The starting design is a 119-residue nanobody that finds no reliable placement on its target, a glutathione-dependent formaldehyde-activating protein (GFA) from Alphaproteobacteria. Every structure and binding outcome described here is computed rather than measured. Residues are numbered sequentially along each chain, not by an antibody scheme.

Target sequence: MKSPMTGGCLCGAVRYEASGQPAMQGVCHCRNCQKQAGTAFSMIVGVPEAAVTVSGTPATYIDHGESGNEVRREFCATCGSPLFSKVAAMPGMVFIKAGTLDDTSGFAPAFQVWAKSRQDWIDLGAVPAFDTNPG

Starting nanobody: QLQLVETGGGLVKPGGSLRLSCVVSGFTINDFYMAWVRQAPGKELEWVSSIVPTNGVTYYEDSVKGRFTISTDNAKNTLYLQMSSLKPEDTAVYYCARFDISGTYRMYWGQGTQVTVSS

Modelled complex:
Amino acid sequence: MKSPMTGGCLCGAVRYEASGQPAMQGVCHCRNCQKQAGTAFSMIVGVPEAAVTVSGTPATYIDHGESGNEVRREFCATCGSPLFSKVAAMPGMVFIKAGTLDDTSGFAPAFQVWAKSRQDWIDLGAVPAFDTNPG
Amino acid sequence: QLQLVETGGGLVKPGGSLRLSCVVSGFTINDFYMAWVRQAPGKELEWVSSIVPTNGVTYYEDSVKGRFTISTDNAKNTLYLQMSSLKPEDTAVYYCARFDISGTYRMYWGQGTQVTVSS
Repeated sequence: MKSPMTGGCLCGAVRYEASGQPAMQGVCHCRNCQKQAGTAFSMIVGVPEAAVTVSGTPATYIDHGESGNEVRREFCATCGSPLFSKVAAMPGMVFIKAGTLDDTSGFAPAFQVWAKSRQDWIDLGAVPAFDTNPG
Repeated sequence: QLQLVETGGGLVKPGGSLRLSCVVSGFTINDFYMAWVRQAPGKELEWVSSIVPTNGVTYYEDSVKGRFTISTDNAKNTLYLQMSSLKPEDTAVYYCARFDISGTYRMYWGQGTQVTVSS
């Protein structure tokens, strides 16, 4: 990934810059990710929250996982672009929606999770796949 | 029961080396995205390094890149962090962590091991 990573929502009201290299790059096929992203799967880049500078104020949807863990799903209130996910159980981490990056050419997912929920027409080739996120 | 046990911390002089180990039970480390995180006194948790065990892809925070190496031994169900060229700024409690990044977003971690880098 090119550093710093820059991006923002469709309308430009929310912008961000993330320094350093990503902690992870991946794809999630679970149904929650499909709905939240409005796509066949979610593409994420995980970075330390301290490395991210945000201009503008995203709106927040507070979601809870099956374990009761709070998930903060942040998006642009003006144009709807999903931007960030922040998880109470993973303090200090931000998961950027990779489609909002200014330069997407460096996105290289190292894994895909919840492959059992993958839509039948999707093929990510050699990217290692896990049927679920076990545990 | 799911358990992560970190060992290998200690007191070391600047420039020294340590190897941290995390022995895992209750799950297979090769099935999960694994990481080392740390917390220095009075600071927030800091991500140090991550590994995707099946293809060996690794990630490092910039301040440790070139000095730290993350690895696994799947036969022993153990995650390692080889630390070299240690600096006082590396002083922290180091935790082994397992992430669940789909839908539920859970993290499991151990009790940590103290690393102190001091003259």

The first candidate has glycine in place of Ser102, a residue in the binder's CDR3 loop with no contacts that can yet be assigned. The swap is predicted to strengthen binding, and this design becomes the reference, the best so far, on which further swaps are made and judged. The nanobody now settles onto the target, with the Gly102 backbone hydrogen-bonded to target Asn133. Having no side chain, glycine may let the loop fit a tight space or bend more freely.

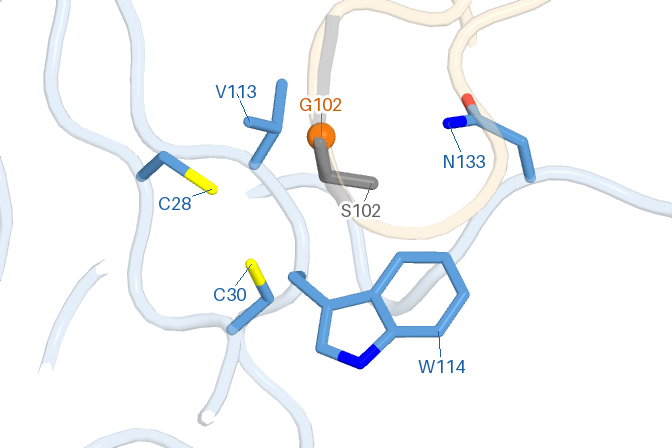
Glycine in place of Ser102 near target Cys28, Trp114 and Asn133, with the old residue gray, the new one orange and the target's residues blue. Dashes in these pictures mark polar contacts in a single prediction; the discussion ignores those that don't recur across predictions.

Next comes asparagine in place of Asp100, a CDR3 residue that rests against target Asn133. Predicted affinity is lower, and the aspartate stays. The candidate has no dependable pose. Since the two side chains are nearly the same shape, the negative charge may matter, though the contact does not show why.

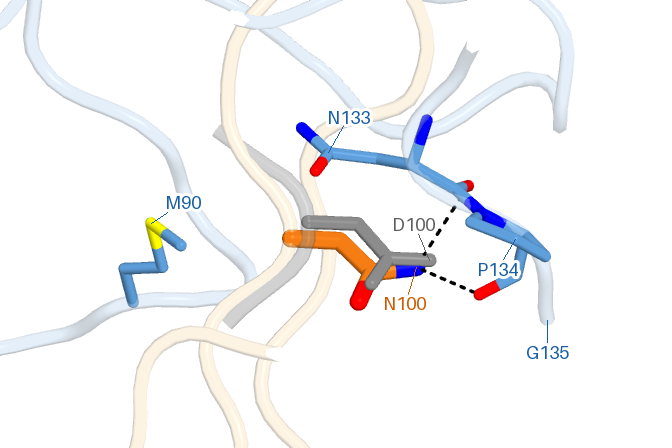
Asparagine in place of Asp100, with target Met90, Asn133 and Pro134.

Another candidate pairs leucine in place of Asn55 with aspartate in place of Ile101. In CDR2, Asn55 hydrogen-bonds to the backbone of target Ala110 and touches Pro128; in CDR3, Ile101 nestles among target Met24, Met90, Phe95, Phe111 and Val113. The pair is predicted to weaken binding greatly and is dropped. No clear binding mode survives. Burying a charge in a hydrophobic pocket is a likely cause, but the lost hydrogen bond could also contribute.

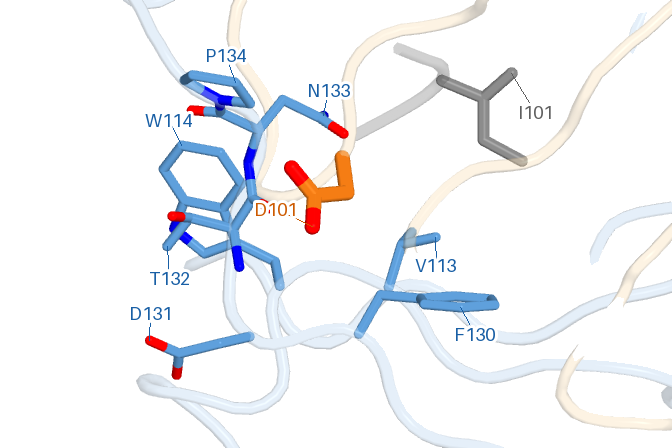
Aspartate in place of Ile101, superimposed beside target Val113, Trp114 and Asn133.

Three swaps are then made together: tyrosine in place of Phe32 in CDR1, and in CDR3, tyrosine in place of Phe99 and phenylalanine in place of Ile101. Phe32 touches target Pro134, Phe99 leans on target Met90, and Ile101 occupies the hydrophobic pocket. This candidate ranks higher and becomes the reference. Tyr99 and Phe101 keep their predecessors' partners, Tyr32 only grazes target Phe130 and Asn133, and the binder's framework residue Trp47 gains contact with target Met93. An aromatic ring may fill the pocket better, although no single swap can be credited.

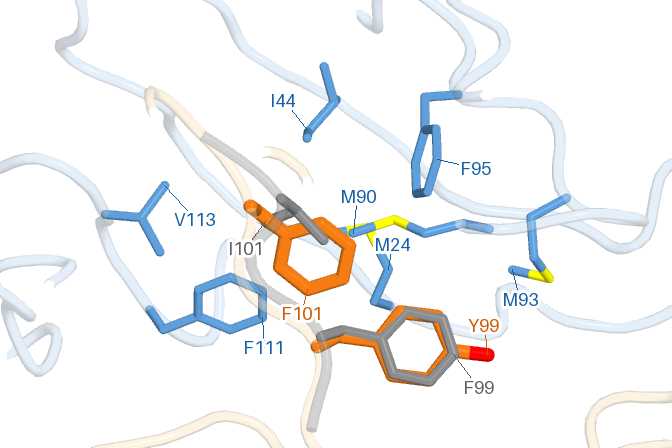
Phenylalanine in place of Ile101 and tyrosine in place of Phe99, with target Met24, Met90, Phe95 and Phe111.

The next candidate carries glutamate in place of Tyr32, glutamine in place of Tyr59 and valine in place of Tyr99. Tyr32 brushes target Phe130 and Asn133, Tyr59 of CDR2 lies on target Ala23 and Met24, and Tyr99 meets target Met90. Predicted affinity is far lower, so all three tyrosines remain. The binder can no longer be placed reliably, perhaps because it sheds so much aromatic surface at once.

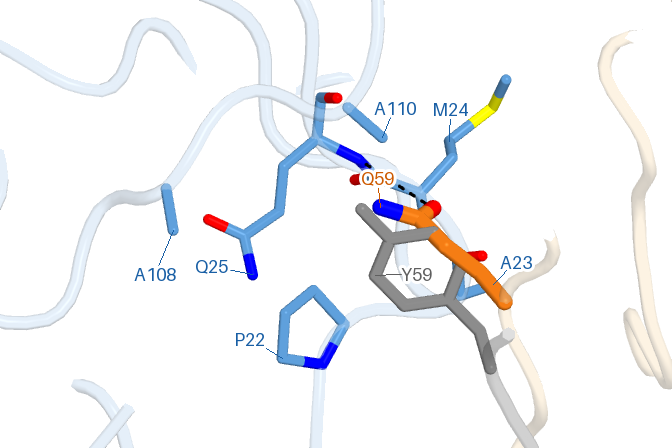
Glutamine in place of Tyr59, with target Ala23, Met24 and Gln25.

Lysine in place of Tyr99 alters only the binder residue lying against target Met90. It is predicted to be very harmful and is not kept. The pose becomes uncertain. A flexible, charged side chain is probably a poor substitute for a ring beside the nonpolar methionine.

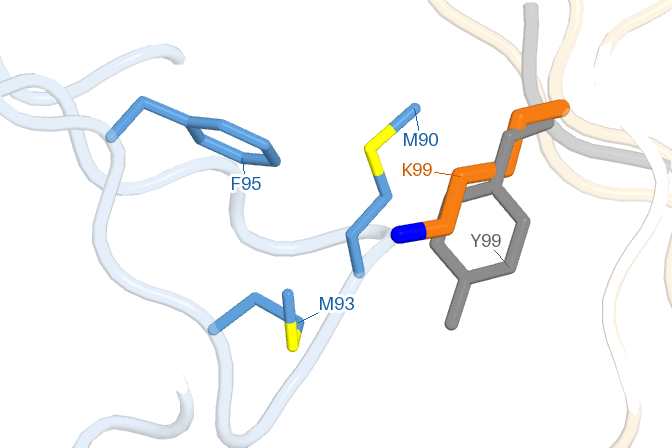
Lysine in place of Tyr99, superimposed beside target Met90, Met93 and Phe95.

Farther along CDR3 comes arginine in place of Gly103, whose backbone hydrogen-bonds to that of target Glu66. The candidate is predicted to bind more tightly and takes over as the reference. Arg103 preserves that bond, adds a salt bridge to Glu66, and lies against target Cys30, Glu66 and Trp114. Elsewhere in the binder, Tyr33 gains packing with target Ala23 and the Phe101 backbone bonds to target Trp114, while Thr104 loses its contact with that tryptophan. Arginine likely suits this site because it offers both a complementary charge and a long stalk for packing.

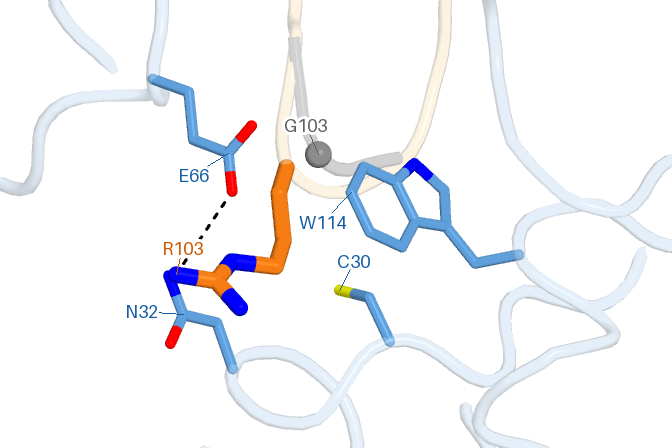
Arginine in place of Gly103, with target Cys30, Glu66 and Trp114.

The following candidate combines arginine in place of Tyr33, phenylalanine in place of Asp100 and leucine in place of Phe101. Tyr33, in CDR1, hydrogen-bonds to the backbone of target Ala23 and contacts Ala23, Met24 and Phe111. Asp100 touches target Asn133, while Phe101 fills the pocket and bonds through its backbone to target Trp114 and Asn133. The combination ranks far lower and is discarded. It yields no trustworthy pose. Removing two rings from around target Met24 and Phe111 may be responsible, but so may the loss of the aspartate.

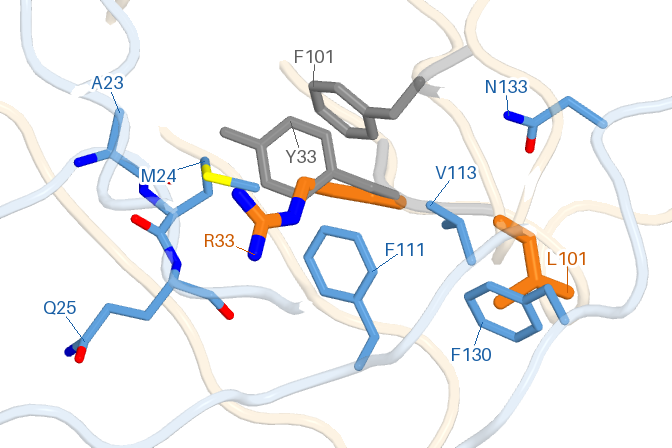
Leucine in place of Phe101 and arginine in place of Tyr33, superimposed beside target Ala23, Met24 and Phe111.

Threonine in place of Ser50, glycine in place of Tyr59 and proline in place of Tyr99 arrive together. Ser50, in CDR2, skims target Ala23. Tyr59 covers target Ala23 and Met24 and now bonds to the backbone of Gln25, and Tyr99 rests on target Met90. The swaps are predicted to weaken binding sharply, and the reference stands. No definite interface forms. Beyond removing two rings, glycine and proline could each disturb the local backbone.

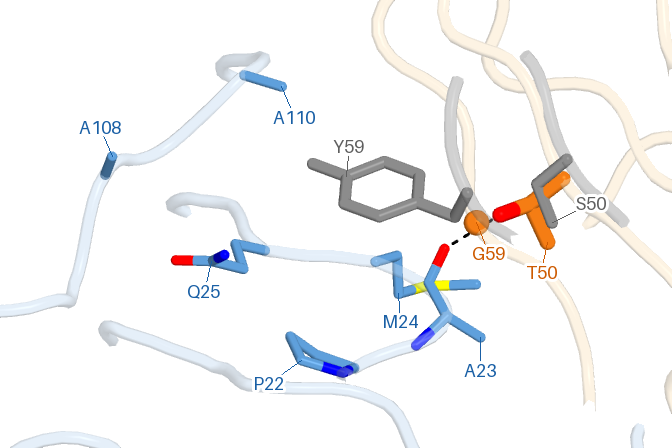
Glycine in place of Tyr59 and threonine in place of Ser50, with target Ala23, Met24 and Gln25.

A single swap puts asparagine in place of Phe101, the binder residue surrounded by target Met24, Met90, Phe95, Phe111 and Val113. This candidate is predicted to bind much more weakly, so phenylalanine is retained. The nanobody loses its settled position. A small polar amide presumably leaves the pocket underfilled and finds few hydrogen-bond partners there.

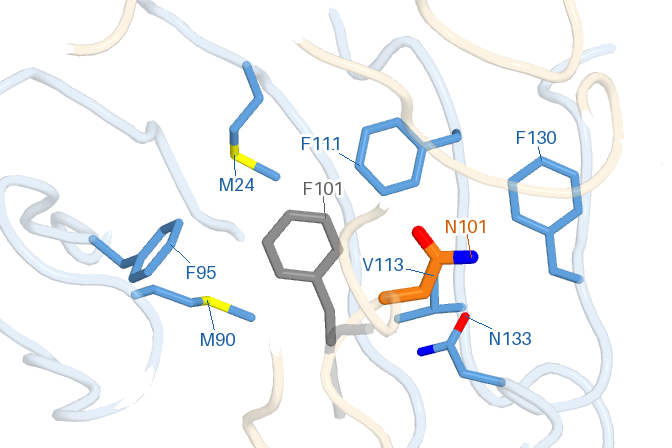
Asparagine in place of Phe101, superimposed among target Met24, Met90, Phe95 and Phe111.

Leucine in place of Tyr59 replaces the side chain that packs with target Ala23 and Met24 and bonds to the Gln25 backbone. Predicted affinity is much lower, and the swap is set aside. Its contacts cannot be assigned with confidence. Hydrophobic character alone seems insufficient here: tyrosine's reach, flat ring or hydroxyl may be needed.

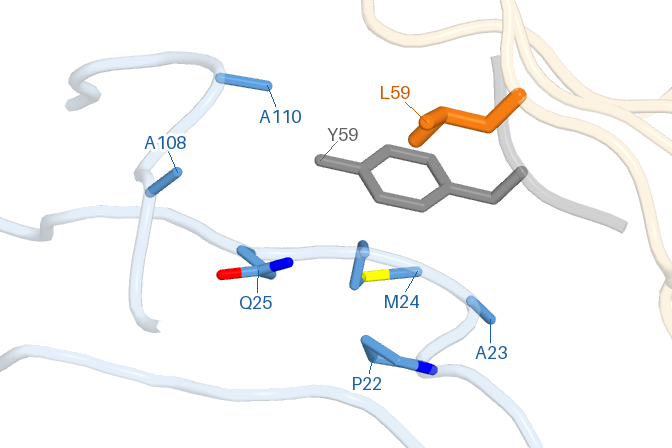
Leucine in place of Tyr59, with target Pro22, Ala23, Met24 and Gln25.

Two CDR2 swaps follow, phenylalanine in place of Ser50 and glycine in place of Asn55. The serine lightly touches target Ala23, and the asparagine engages the target's Ala110 backbone and Pro128. Together they are predicted to be very harmful, and neither is carried forward. No convincing pose emerges. Crowding by the new ring and loss of the asparagine's hydrogen bond are both plausible causes.

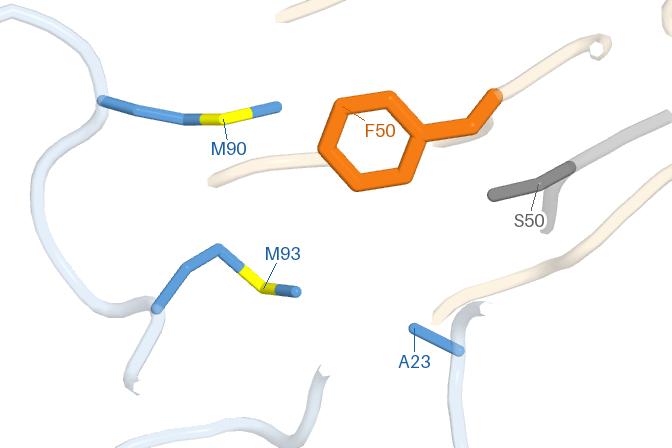
Phenylalanine in place of Ser50, with target Ala23, Met90 and Met93.

The next candidate has arginine in place of Thr54 and tryptophan in place of Tyr105. Thr54, in CDR2, touches target Pro128. Tyr105, in CDR3, sits on target Val71 and Val87 and hydrogen-bonds to Arg73 and, through its own backbone, to Asn69. The pair is predicted to be helpful, and both swaps enter the reference. Arg54 contacts target Phe130 as well as Pro128. Trp105 gives up the Arg73 bond, keeps the other contacts and reaches target Met90 and Phe95. Broader packing probably explains the gain, though the share due to each swap is unknown.

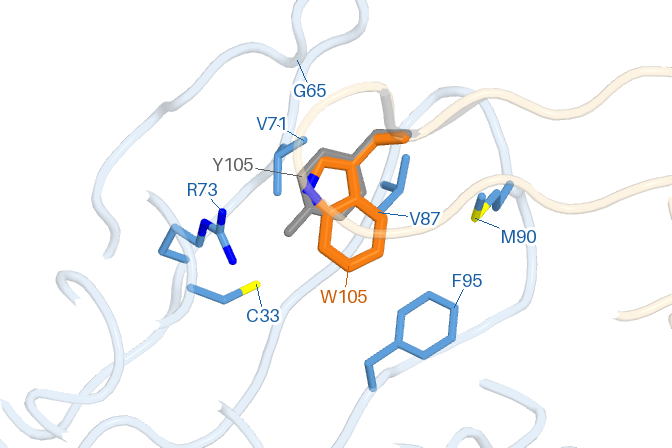
Tryptophan in place of Tyr105, with target Val71, Arg73, Val87, Met90 and Phe95.

Methionine in place of Arg54, leucine in place of Gly102 and lysine in place of Trp105 make up another candidate. Arg54 and Trp105 have the contacts just described, while Gly102 just reaches target Cys28, Cys30 and Trp114. The design ranks far lower, leaving the reference unchanged. Its placement is unresolved. Lysine may be ill suited to the tryptophan's nonpolar patch, and leucine may not fit where glycine does.

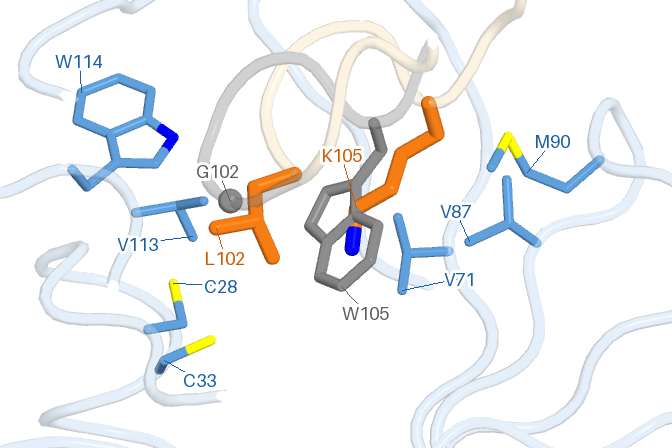
Lysine in place of Trp105 and leucine in place of Gly102, with target Cys28, Val71, Val87 and Trp114.

In CDR1, glycine in place of Asp31 trims a residue that makes only glancing contact with target Phe130. The swap is predicted to be harmless but brings no clear gain, so the reference keeps its aspartate. Gly31 is similarly peripheral, brushing target Phe130 and Pro134, which suggests that this side chain contributes little.

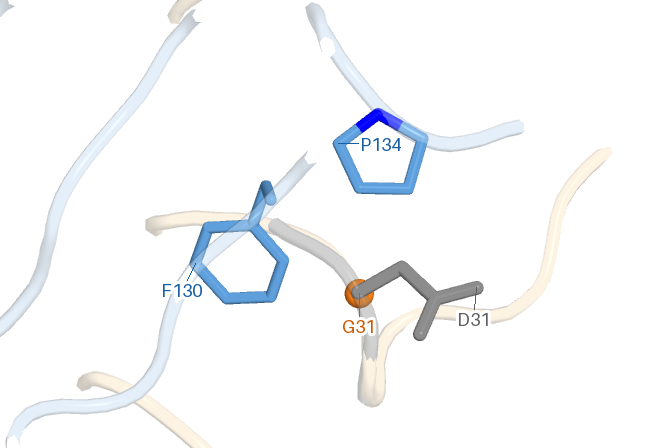
Glycine in place of Asp31, with target Phe130 and Pro134.

A further candidate has glutamate in place of Tyr32, proline in place of Asp100 and leucine in place of Gly102. In the reference, Tyr32 lies on target Pro134, Asp100 meets target Asn133, and Gly102 grazes target Cys28, Cys30 and Trp114. Predicted affinity is far lower, and the swaps are dropped. The nanobody sits differently: Glu32 has no consistent partner, Pro100 contacts target Met24 and Met90, and Leu102 bonds backbone to backbone with target Ala23. The altered loops probably cannot support the earlier arrangement, and new contacts need not make up for those displaced.

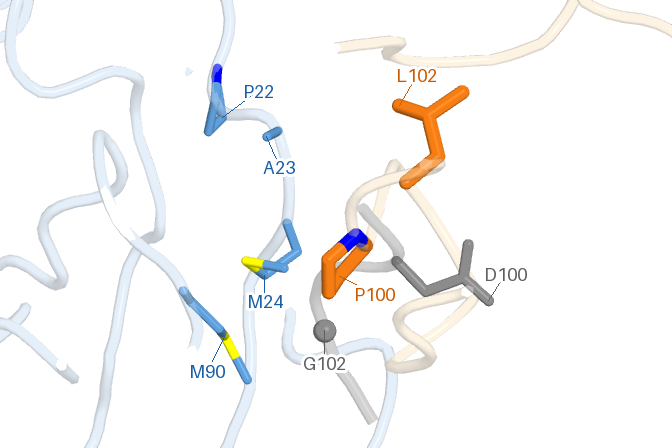
Proline in place of Asp100 and leucine in place of Gly102, superimposed beside target Ala23, Met24 and Met90.

The best design overall therefore differs from the start by Tyr32, Arg54, Tyr99, Phe101, Gly102, Arg103 and Trp105. It ranks far higher than the starting nanobody, and its interface is predicted with confidence.

Final nanobody: QLQLVETGGGLVKPGGSLRLSCVVSGFTINDYYMAWVRQAPGKELEWVSSIVPRNGVTYYEDSVKGRFTISTDNAKNTLYLQMSSLKPEDTAVYYCARYDFGRTWRMYWGQGTQVTVSS

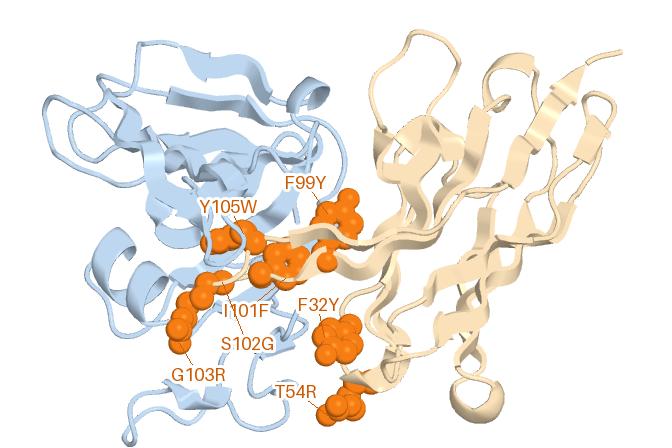
The whole final complex, with the target pale blue, the binder pale orange and the side chains that differ from the start as orange spheres.

Against this target, the predictions favor a CDR3 that presents aromatic rings to nonpolar surfaces. Phe101 belongs among target Met24, Phe95 and Phe111, Tyr99 against target Met90, and Trp105 across target Val71, Val87, Met90 and Phe95. Between these rings, the favored binder residues are aspartate at 100, glycine at 102, and arginine at 103 to pair with target Glu66.

Outside CDR3, the binder's Tyr33 and Tyr59 combine packing with hydrogen bonds to the target backbone at Ala23 and Gln25, respectively. Ser50 and Asn55 add bonds to the backbone of target Ala23 and Ala110, and Arg54 extends over target Pro128 and Phe130. Single swaps support the preferences at binder positions 59 and 99 through 103; the others rest on contacts and combined swaps, while position 31 appears tolerant.

The predictions argue against a polar residue at binder position 101, lysine at 99, leucine at 59, and even the conservative asparagine at 100. Less directly, they also disfavor bulk at 50 or 102, a charge at 105, and proline at 99 or 100.